Side-chain changes in a nanobody against a Planococcus RepL protein

The target is a plasmid replication protein RepL domain-containing protein from Planococcus.

Target sequence: MKNKNEFSFSNLETRVIKEVRKCLAEEKKETLSSGLRFITYFLRNSTSYGVLVKNTKEVEKDLNLSTYRLTKILKILECHQIIYRRKGIIGLWRT

Starting nanobody, numbered sequentially along the chain: QVQLQESGGGLVQAGGSLRLSCAASGNTEDFLGMGWYRQAPGKERELVAGIDILGFTKYADSVKGRFTISRDNAKNTVYLQMNSLKPEDTAVYYCAVEALSDDEEKDRPYYWGQGTQVTVSS

All structures and binding outcomes here are computer predictions, not measurements.

1. The first mutant is Leu100Phe, in CDR3, where the leucine packs against the target's Ile17 and Arg21. Taken alone, it is predicted to bind less tightly than the parent, meaning the best design so far. No reliable pose emerges, but a rigid aromatic ring may fit this helix surface less well than leucine.

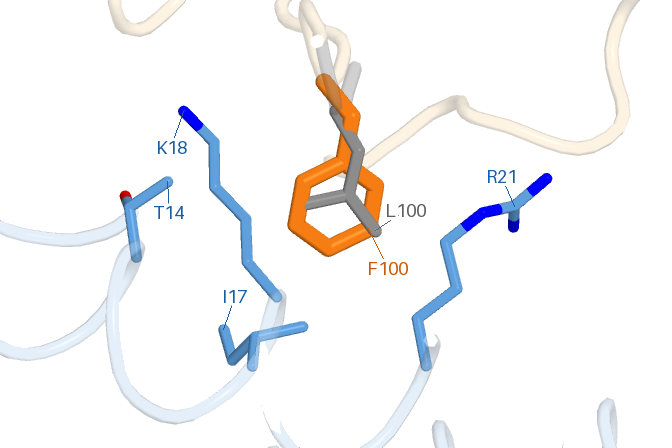
Leu100Phe near the target's Thr14, Ile17, Lys18 and Arg21, with the old side chain gray, the new one orange and target residues blue. These views use one predicted model apiece and draw its polar contacts as dashes; the description keeps to bonds found in a majority of the models.

2. Leu54Arg replaces a CDR2 leucine lying against the target's Arg37, Thr40 and Tyr41. If tested, it is expected to come out far behind the parent. Its placement is uncertain, though a long, positive side chain is plausibly unwelcome near the target's Arg37 and Arg44.

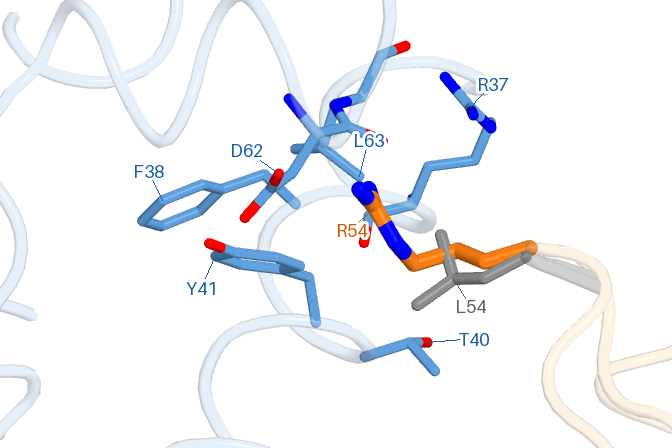
Leu54Arg laid onto the parent's pose, near the target's Arg37, Phe38, Thr40, Tyr41, Asp62 and Leu63.

3. Pro109His alters a CDR3 residue with no stable target contact. With this change, predicted binding improves, and the mutant becomes the parent. The histidine makes no stable contact either. However, binder Asp52 gains packing on the target's Ser8 and Phe9, and binder Glu98 bonds to the backbone of target Phe7, while some packing on target Ser8, Leu36 and Arg37 is lost. The benefit is probably indirect, perhaps because removing proline lets CDR3 settle differently.

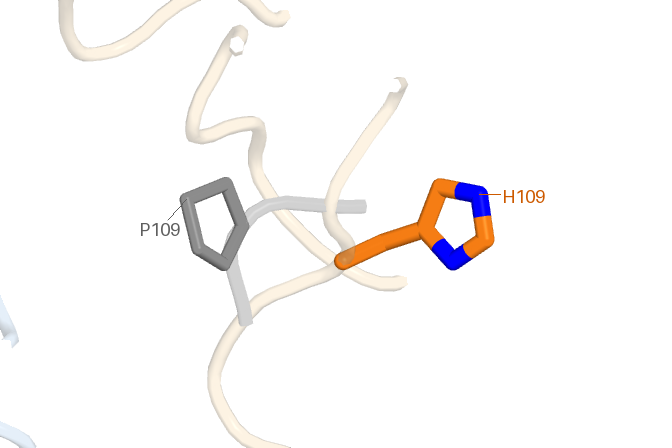
Pro109His, with the old binder laid onto the new pose and no target residue close enough to draw.

4. Gly50Leu + Ile53Leu + Leu54Met alters CDR2, where Gly50 grazes the target's Phe7, Ile53 rests on its Thr40, and Leu54 covers its Thr40, Tyr41 and Arg44. Computed affinity is reduced. Leu50 now packs on target Phe7, Leu53 adds target Leu36, and Met54 reaches target Arg37 and Leu63. Yet binder Leu47 loses Phe7, and binder Tyr37 and Lys58 lose hydrogen bonds to the backbone of target Asn5 and Glu6. The added bulk may displace the target's N-terminal loop, although no single change can be blamed.

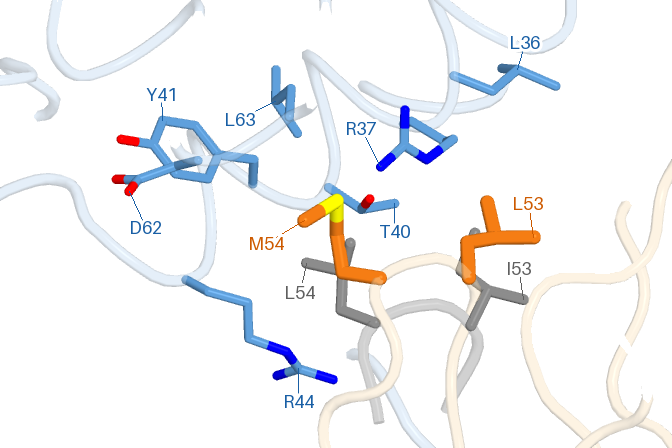
Leu54Met and Ile53Leu near the target's Leu36, Arg37, Thr40, Tyr41, Arg44, Asp62 and Leu63.

5. Leu32Val + Leu54Phe + Ser101Phe involves every CDR. Leu32 packs on the target's Phe9 and Ile17, Leu54 on its Thr40, Tyr41 and Arg44, and the backbone of Ser101 bonds to its Lys18. According to the prediction, the mutant is much worse at holding the target. Without a dependable pose, lost reach at position 32 cannot be separated from possible crowding by either ring.

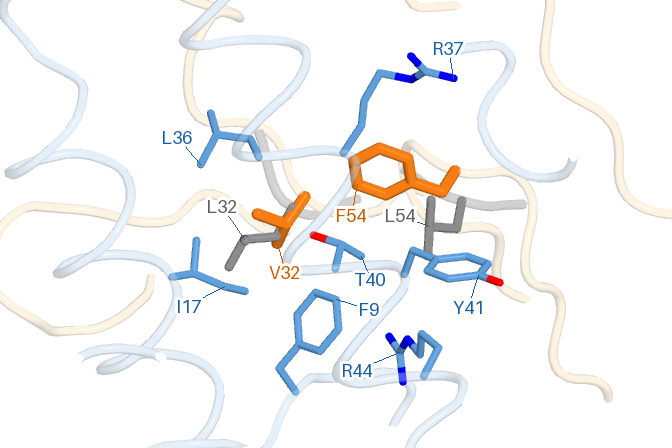
Leu54Phe and Leu32Val near the target's Phe9, Ile17, Leu36, Arg37, Thr40, Tyr41 and Arg44.

6. In Glu29Asp + Lys106Leu + Asp107Pro, the CDR1 glutamate forms a salt bridge with the target's Lys29. In CDR3, the Lys106 backbone bonds to target Lys18 and Asp107 packs on target Thr14. This mutant is predicted to bind more tightly than the parent, and all three changes are carried forward. The salt bridge and backbone bond survive, and Pro107 adds packing on target Asn11, though binder Leu32 loses target Ile17. Removing a positive charge near Lys18 or stiffening the loop could each help.

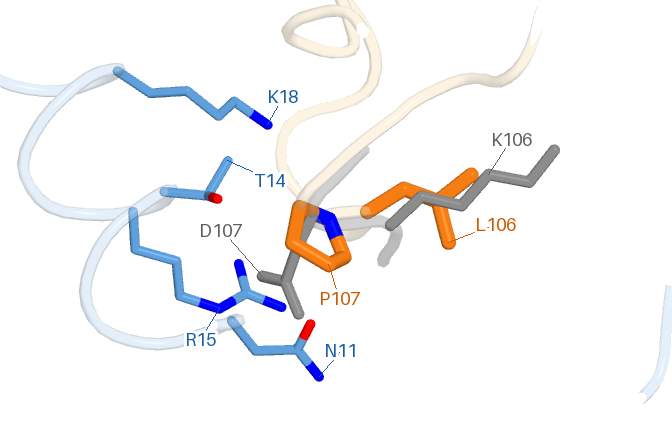
Asp107Pro and Lys106Leu near the target's Asn11, Thr14, Arg15 and Lys18.

7. The next mutant is Gly33Ala + Lys58Asn + Arg108Gly. Gly33, in CDR1, skims the target's Phe7 and Ser8, while Lys58, in CDR2, packs on Phe7 and bonds to the target's Glu6 backbone. Arg108, in CDR3, lies against Glu6 and hydrogen-bonds to target Asn11, Thr14 and the Phe9 backbone. If tested, the mutant is expected to fall behind the parent. Ala33 packs on Phe7, but Asn58 and Gly108 make only glancing contact. The lost hydrogen bonds probably outweigh the new packing.

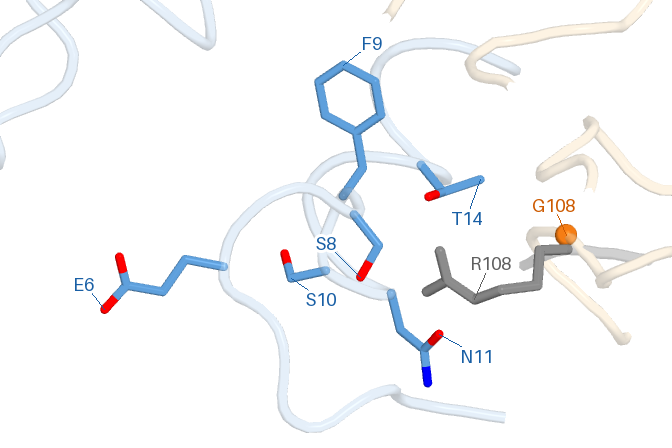
Arg108Gly near the target's Glu6, Ser8, Phe9, Ser10, Asn11 and Thr14.

8. Glu98Phe replaces a CDR3 glutamate that packs on the target's Glu6 and Phe7 and hydrogen-bonds to its Ser8 and to the backbone of Phe7 and Ser8. With this change, modelled binding weakens sharply. The ring packs on Phe7 and Ser8 but makes none of those bonds, and binder Tyr37 also loses its hold on this loop. The position appears to need a polar group that can satisfy the target's backbone.

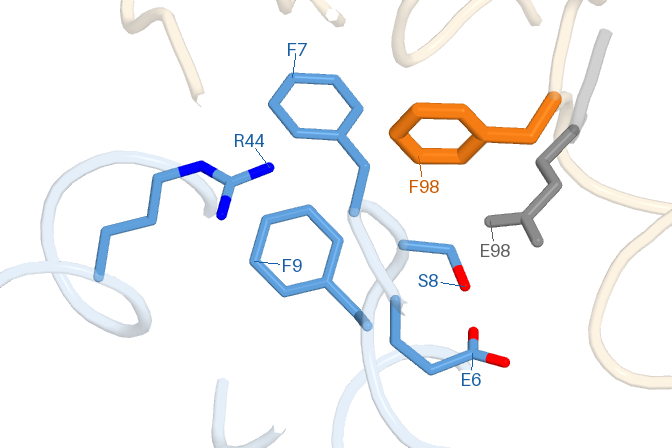
Glu98Phe near the target's Glu6, Phe7, Ser8, Phe9 and Arg44.

9. Gly33Asp + Gly35Leu + Ala96Leu enlarges small CDR1 and CDR3 residues, each of which just brushes the target's Phe7. Predicted affinity is greatly reduced, and no convincing pose is found. Together the changes may overfill the space for Phe7 or put a charge against its ring.

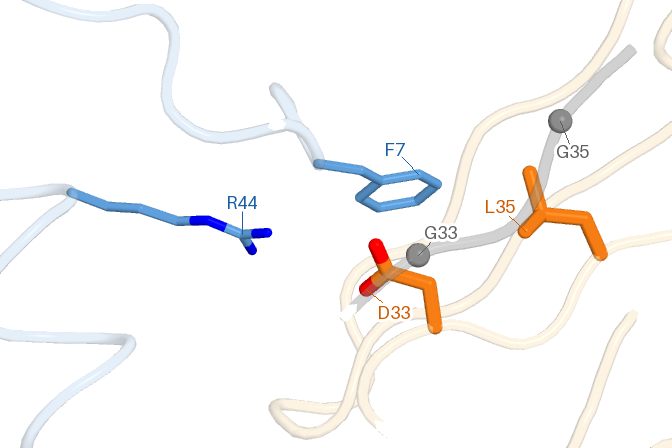
Gly33Asp and Gly35Leu near the target's Phe7 and Arg44.

10. Gly33Ala + Phe56Ile + Arg108Ser alters the glycine beside target Phe7, a CDR2 ring packed on target Arg44, and the arginine bonded to target Phe9, Asn11 and Thr14. According to the prediction, the mutant is worse at holding the target. Ala33 again packs on Phe7, but Ile56 hardly reaches Arg44 and Ser108 hardly reaches Thr14. The loss of an aromatic face against arginine and the missing hydrogen bonds may both contribute.

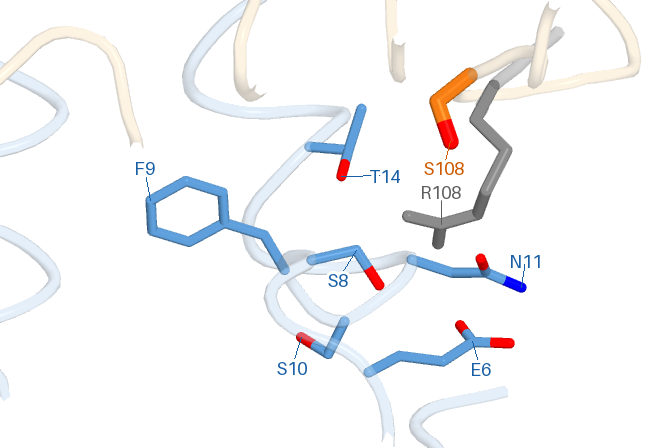
Arg108Ser near the target's Glu6, Ser8, Phe9, Ser10, Asn11 and Thr14.

11. Phe31Ile concerns a CDR1 residue that has no lasting contact with the target. Taken alone, it is predicted to bind far less tightly than the parent. The isoleucine also stays clear, while binder Leu47 and Glu98 lose packing on target Asn5 and Glu6. These contacts hardly explain so large a drop, and the ring may instead support the binder's own loops.

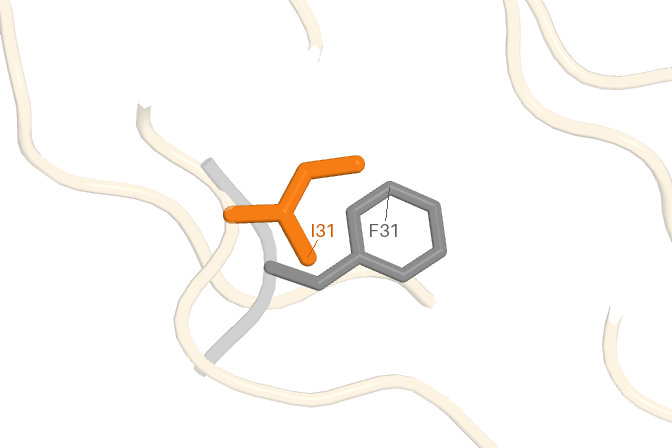
Phe31Ile, with no target residue close enough to draw.

12. Ser101Leu alters a CDR3 residue whose backbone bonds to the target's Lys18 and Arg21. If tested, it is expected to finish well behind the parent. The Lys18 bond remains, but the Arg21 bond disappears and the leucine adds no packing of its own. A larger side chain may push the backbone out of position.

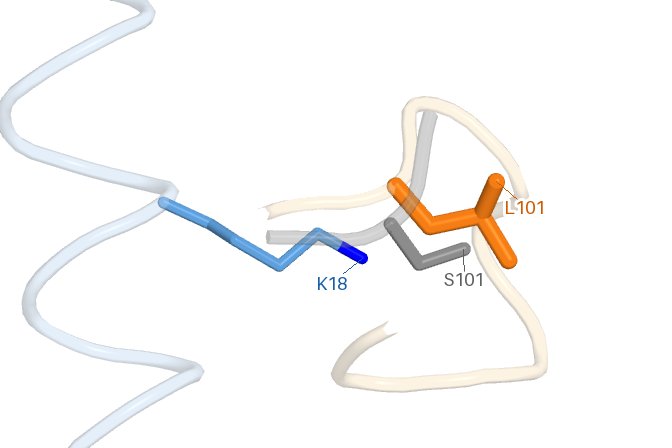
Ser101Leu beside the target's Lys18.

13. Ile53Pro replaces the CDR2 isoleucine resting on the target's Thr40. With this change, computed binding weakens greatly. The proline makes no stable contact and the pose shifts, separating binder Asp29 from target Lys29 and binder Leu32 from target Phe9, despite new bonds to the target's N-terminal loop. Proline probably distorts CDR2 as well as removing a hydrophobic contact.

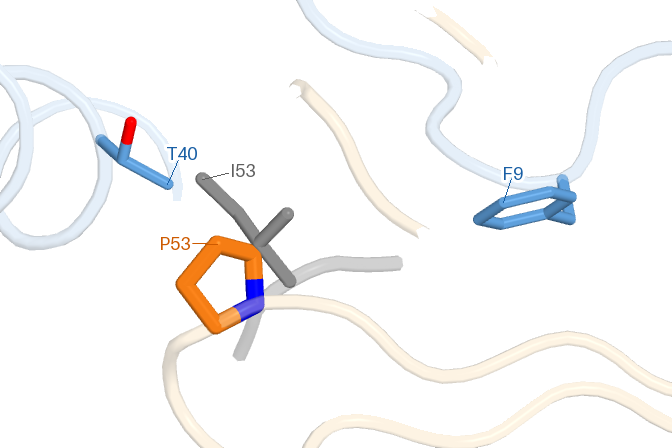
Ile53Pro near the target's Phe9 and Thr40.

14. Arg108Ala changes only the arginine that packs on target Glu6 and bonds to target Phe9, Asn11 and Thr14. Modelled affinity is much reduced. Alanine merely grazes Thr14, and the salt bridge from binder Asp29 to target Lys29 is also lost. This isolated change suggests that the arginine's reach and hydrogen-bond donors anchor CDR3, consistent with mutants 7 and 10.

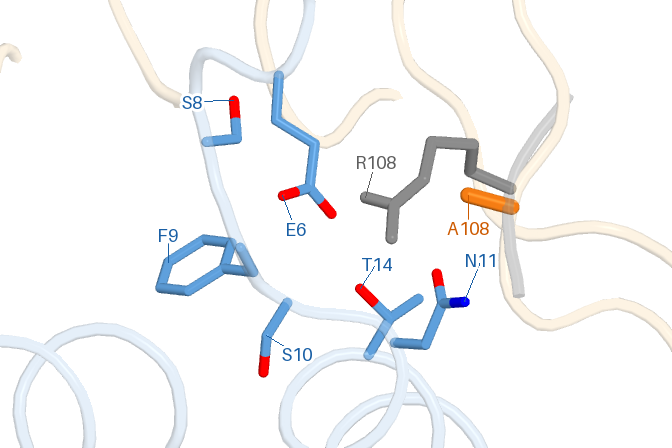
Arg108Ala near the target's Glu6, Ser8, Phe9, Ser10, Asn11 and Thr14.

15. Ser101Gln returns to the serine whose backbone engages target Lys18 and Arg21. According to the prediction, it makes the binder far worse at holding the target. The Arg21 bond is lost again, as is the backbone bond from binder Leu106 to Lys18. Since polar glutamine fares like leucine, size seems the likelier problem.

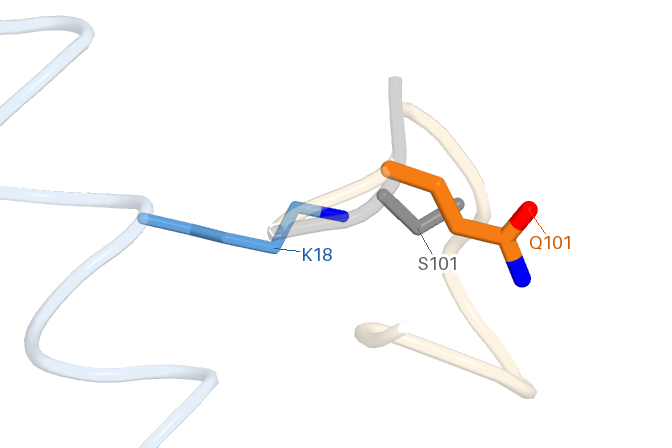
Ser101Gln beside the target's Lys18.

16. In Gly33Ile + Leu54Thr + Pro107Leu, the glycine skims target Phe7 and Ser8, the leucine packs on target Thr40 and Arg44, and the proline on target Asn11 and Thr14. The mutant is predicted to bind more tightly than the parent and replaces it. Ile33 packs along target Phe7, Ser8 and Phe9, Thr54 meets target Arg37, Thr40, Tyr41 and Leu63, and Leu107 extends to target Arg15. In the framework, binder Arg45 gains hydrogen bonds to target Asn3 and Lys4, while binder Tyr37 releases target Asn5 and Phe7. Closer packing probably helps, but the credit cannot be divided among the changes.

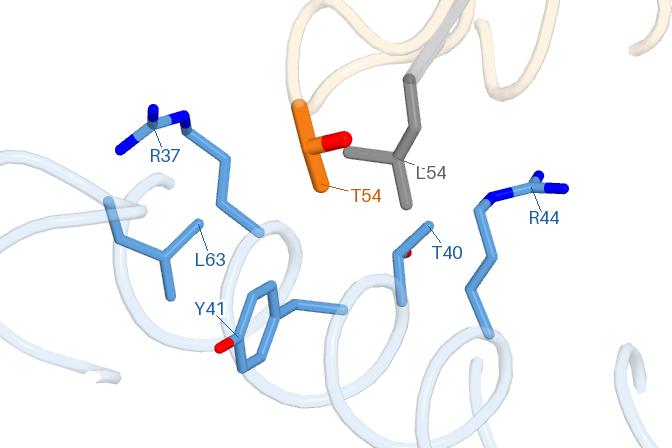
Leu54Thr near the target's Arg37, Thr40, Tyr41, Arg44 and Leu63.

17. Ser101Ala removes the hydroxyl from the residue whose backbone bonds to target Lys18 and Arg21. If tested, it is expected to come out about level with the parent, which is retained. Both backbone bonds persist, suggesting that the hydroxyl is dispensable provided the residue stays small.

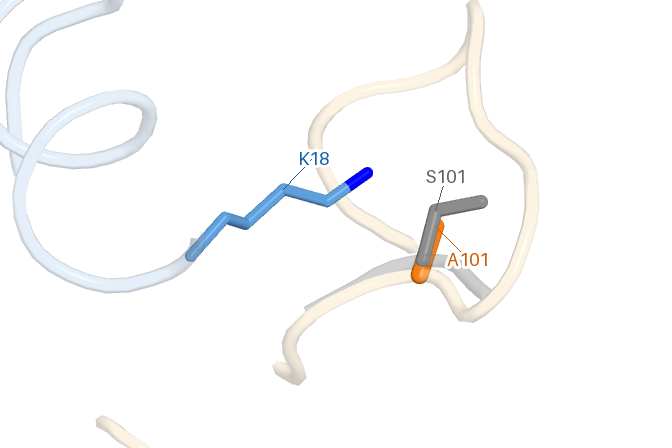
Ser101Ala beside the target's Lys18.

The best design is mutant 16, which is predicted to bind far better than the starting nanobody, with a confidently modelled interface. It carries Glu29Asp + Gly33Ile + Leu54Thr + Lys106Leu + Asp107Leu + Pro109His.

Final sequence: QVQLQESGGGLVQAGGSLRLSCAASGNTDDFLIMGWYRQAPGKERELVAGIDITGFTKYADSVKGRFTISRDNAKNTVYLQMNSLKPEDTAVYYCAVEALSDDEELLRHYYWGQGTQVTVSS

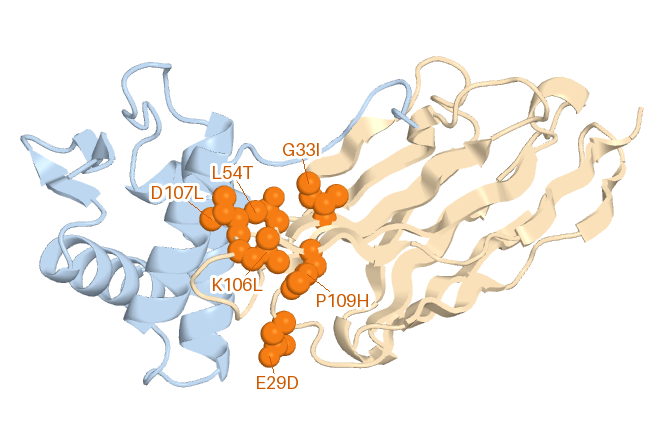
The final complex, with the target pale blue, the binder pale orange and side chains that differ from the start shown as orange spheres.

The predictions favor a binder that grips the target's N-terminal loop with both packing and hydrogen bonds. Binder Leu47, Ile33 and Phe56 meet target Phe7, Leu32 meets target Phe9, and the framework and Lys58 bond to the loop's backbone. Position 98 favors a hydrogen-bond acceptor such as glutamate for target Ser8, and position 108 a long donor such as arginine for target Asn11 and Thr14.

Along the target helix bearing Ile17, Lys18 and Arg21, they favor leucine at binder position 100, serine or alanine at 101, and aspartates at 30 and 102 to pair with Arg21. Against the target's Leu36 to Arg44, the favored set is binder Ile53, a compact Thr54, and Asp52 with an aromatic Phe56 at Arg44. Phe31 and His109 appear to matter indirectly, and the support for Ile33, Thr54 and Leu107 is only as a group.

The predictions argue against phenylalanine at binder positions 98 or 100, arginine at 54, proline at 53, isoleucine at 31, large residues at 101, a short residue at 108, and enlarging several residues around target Phe7 at once.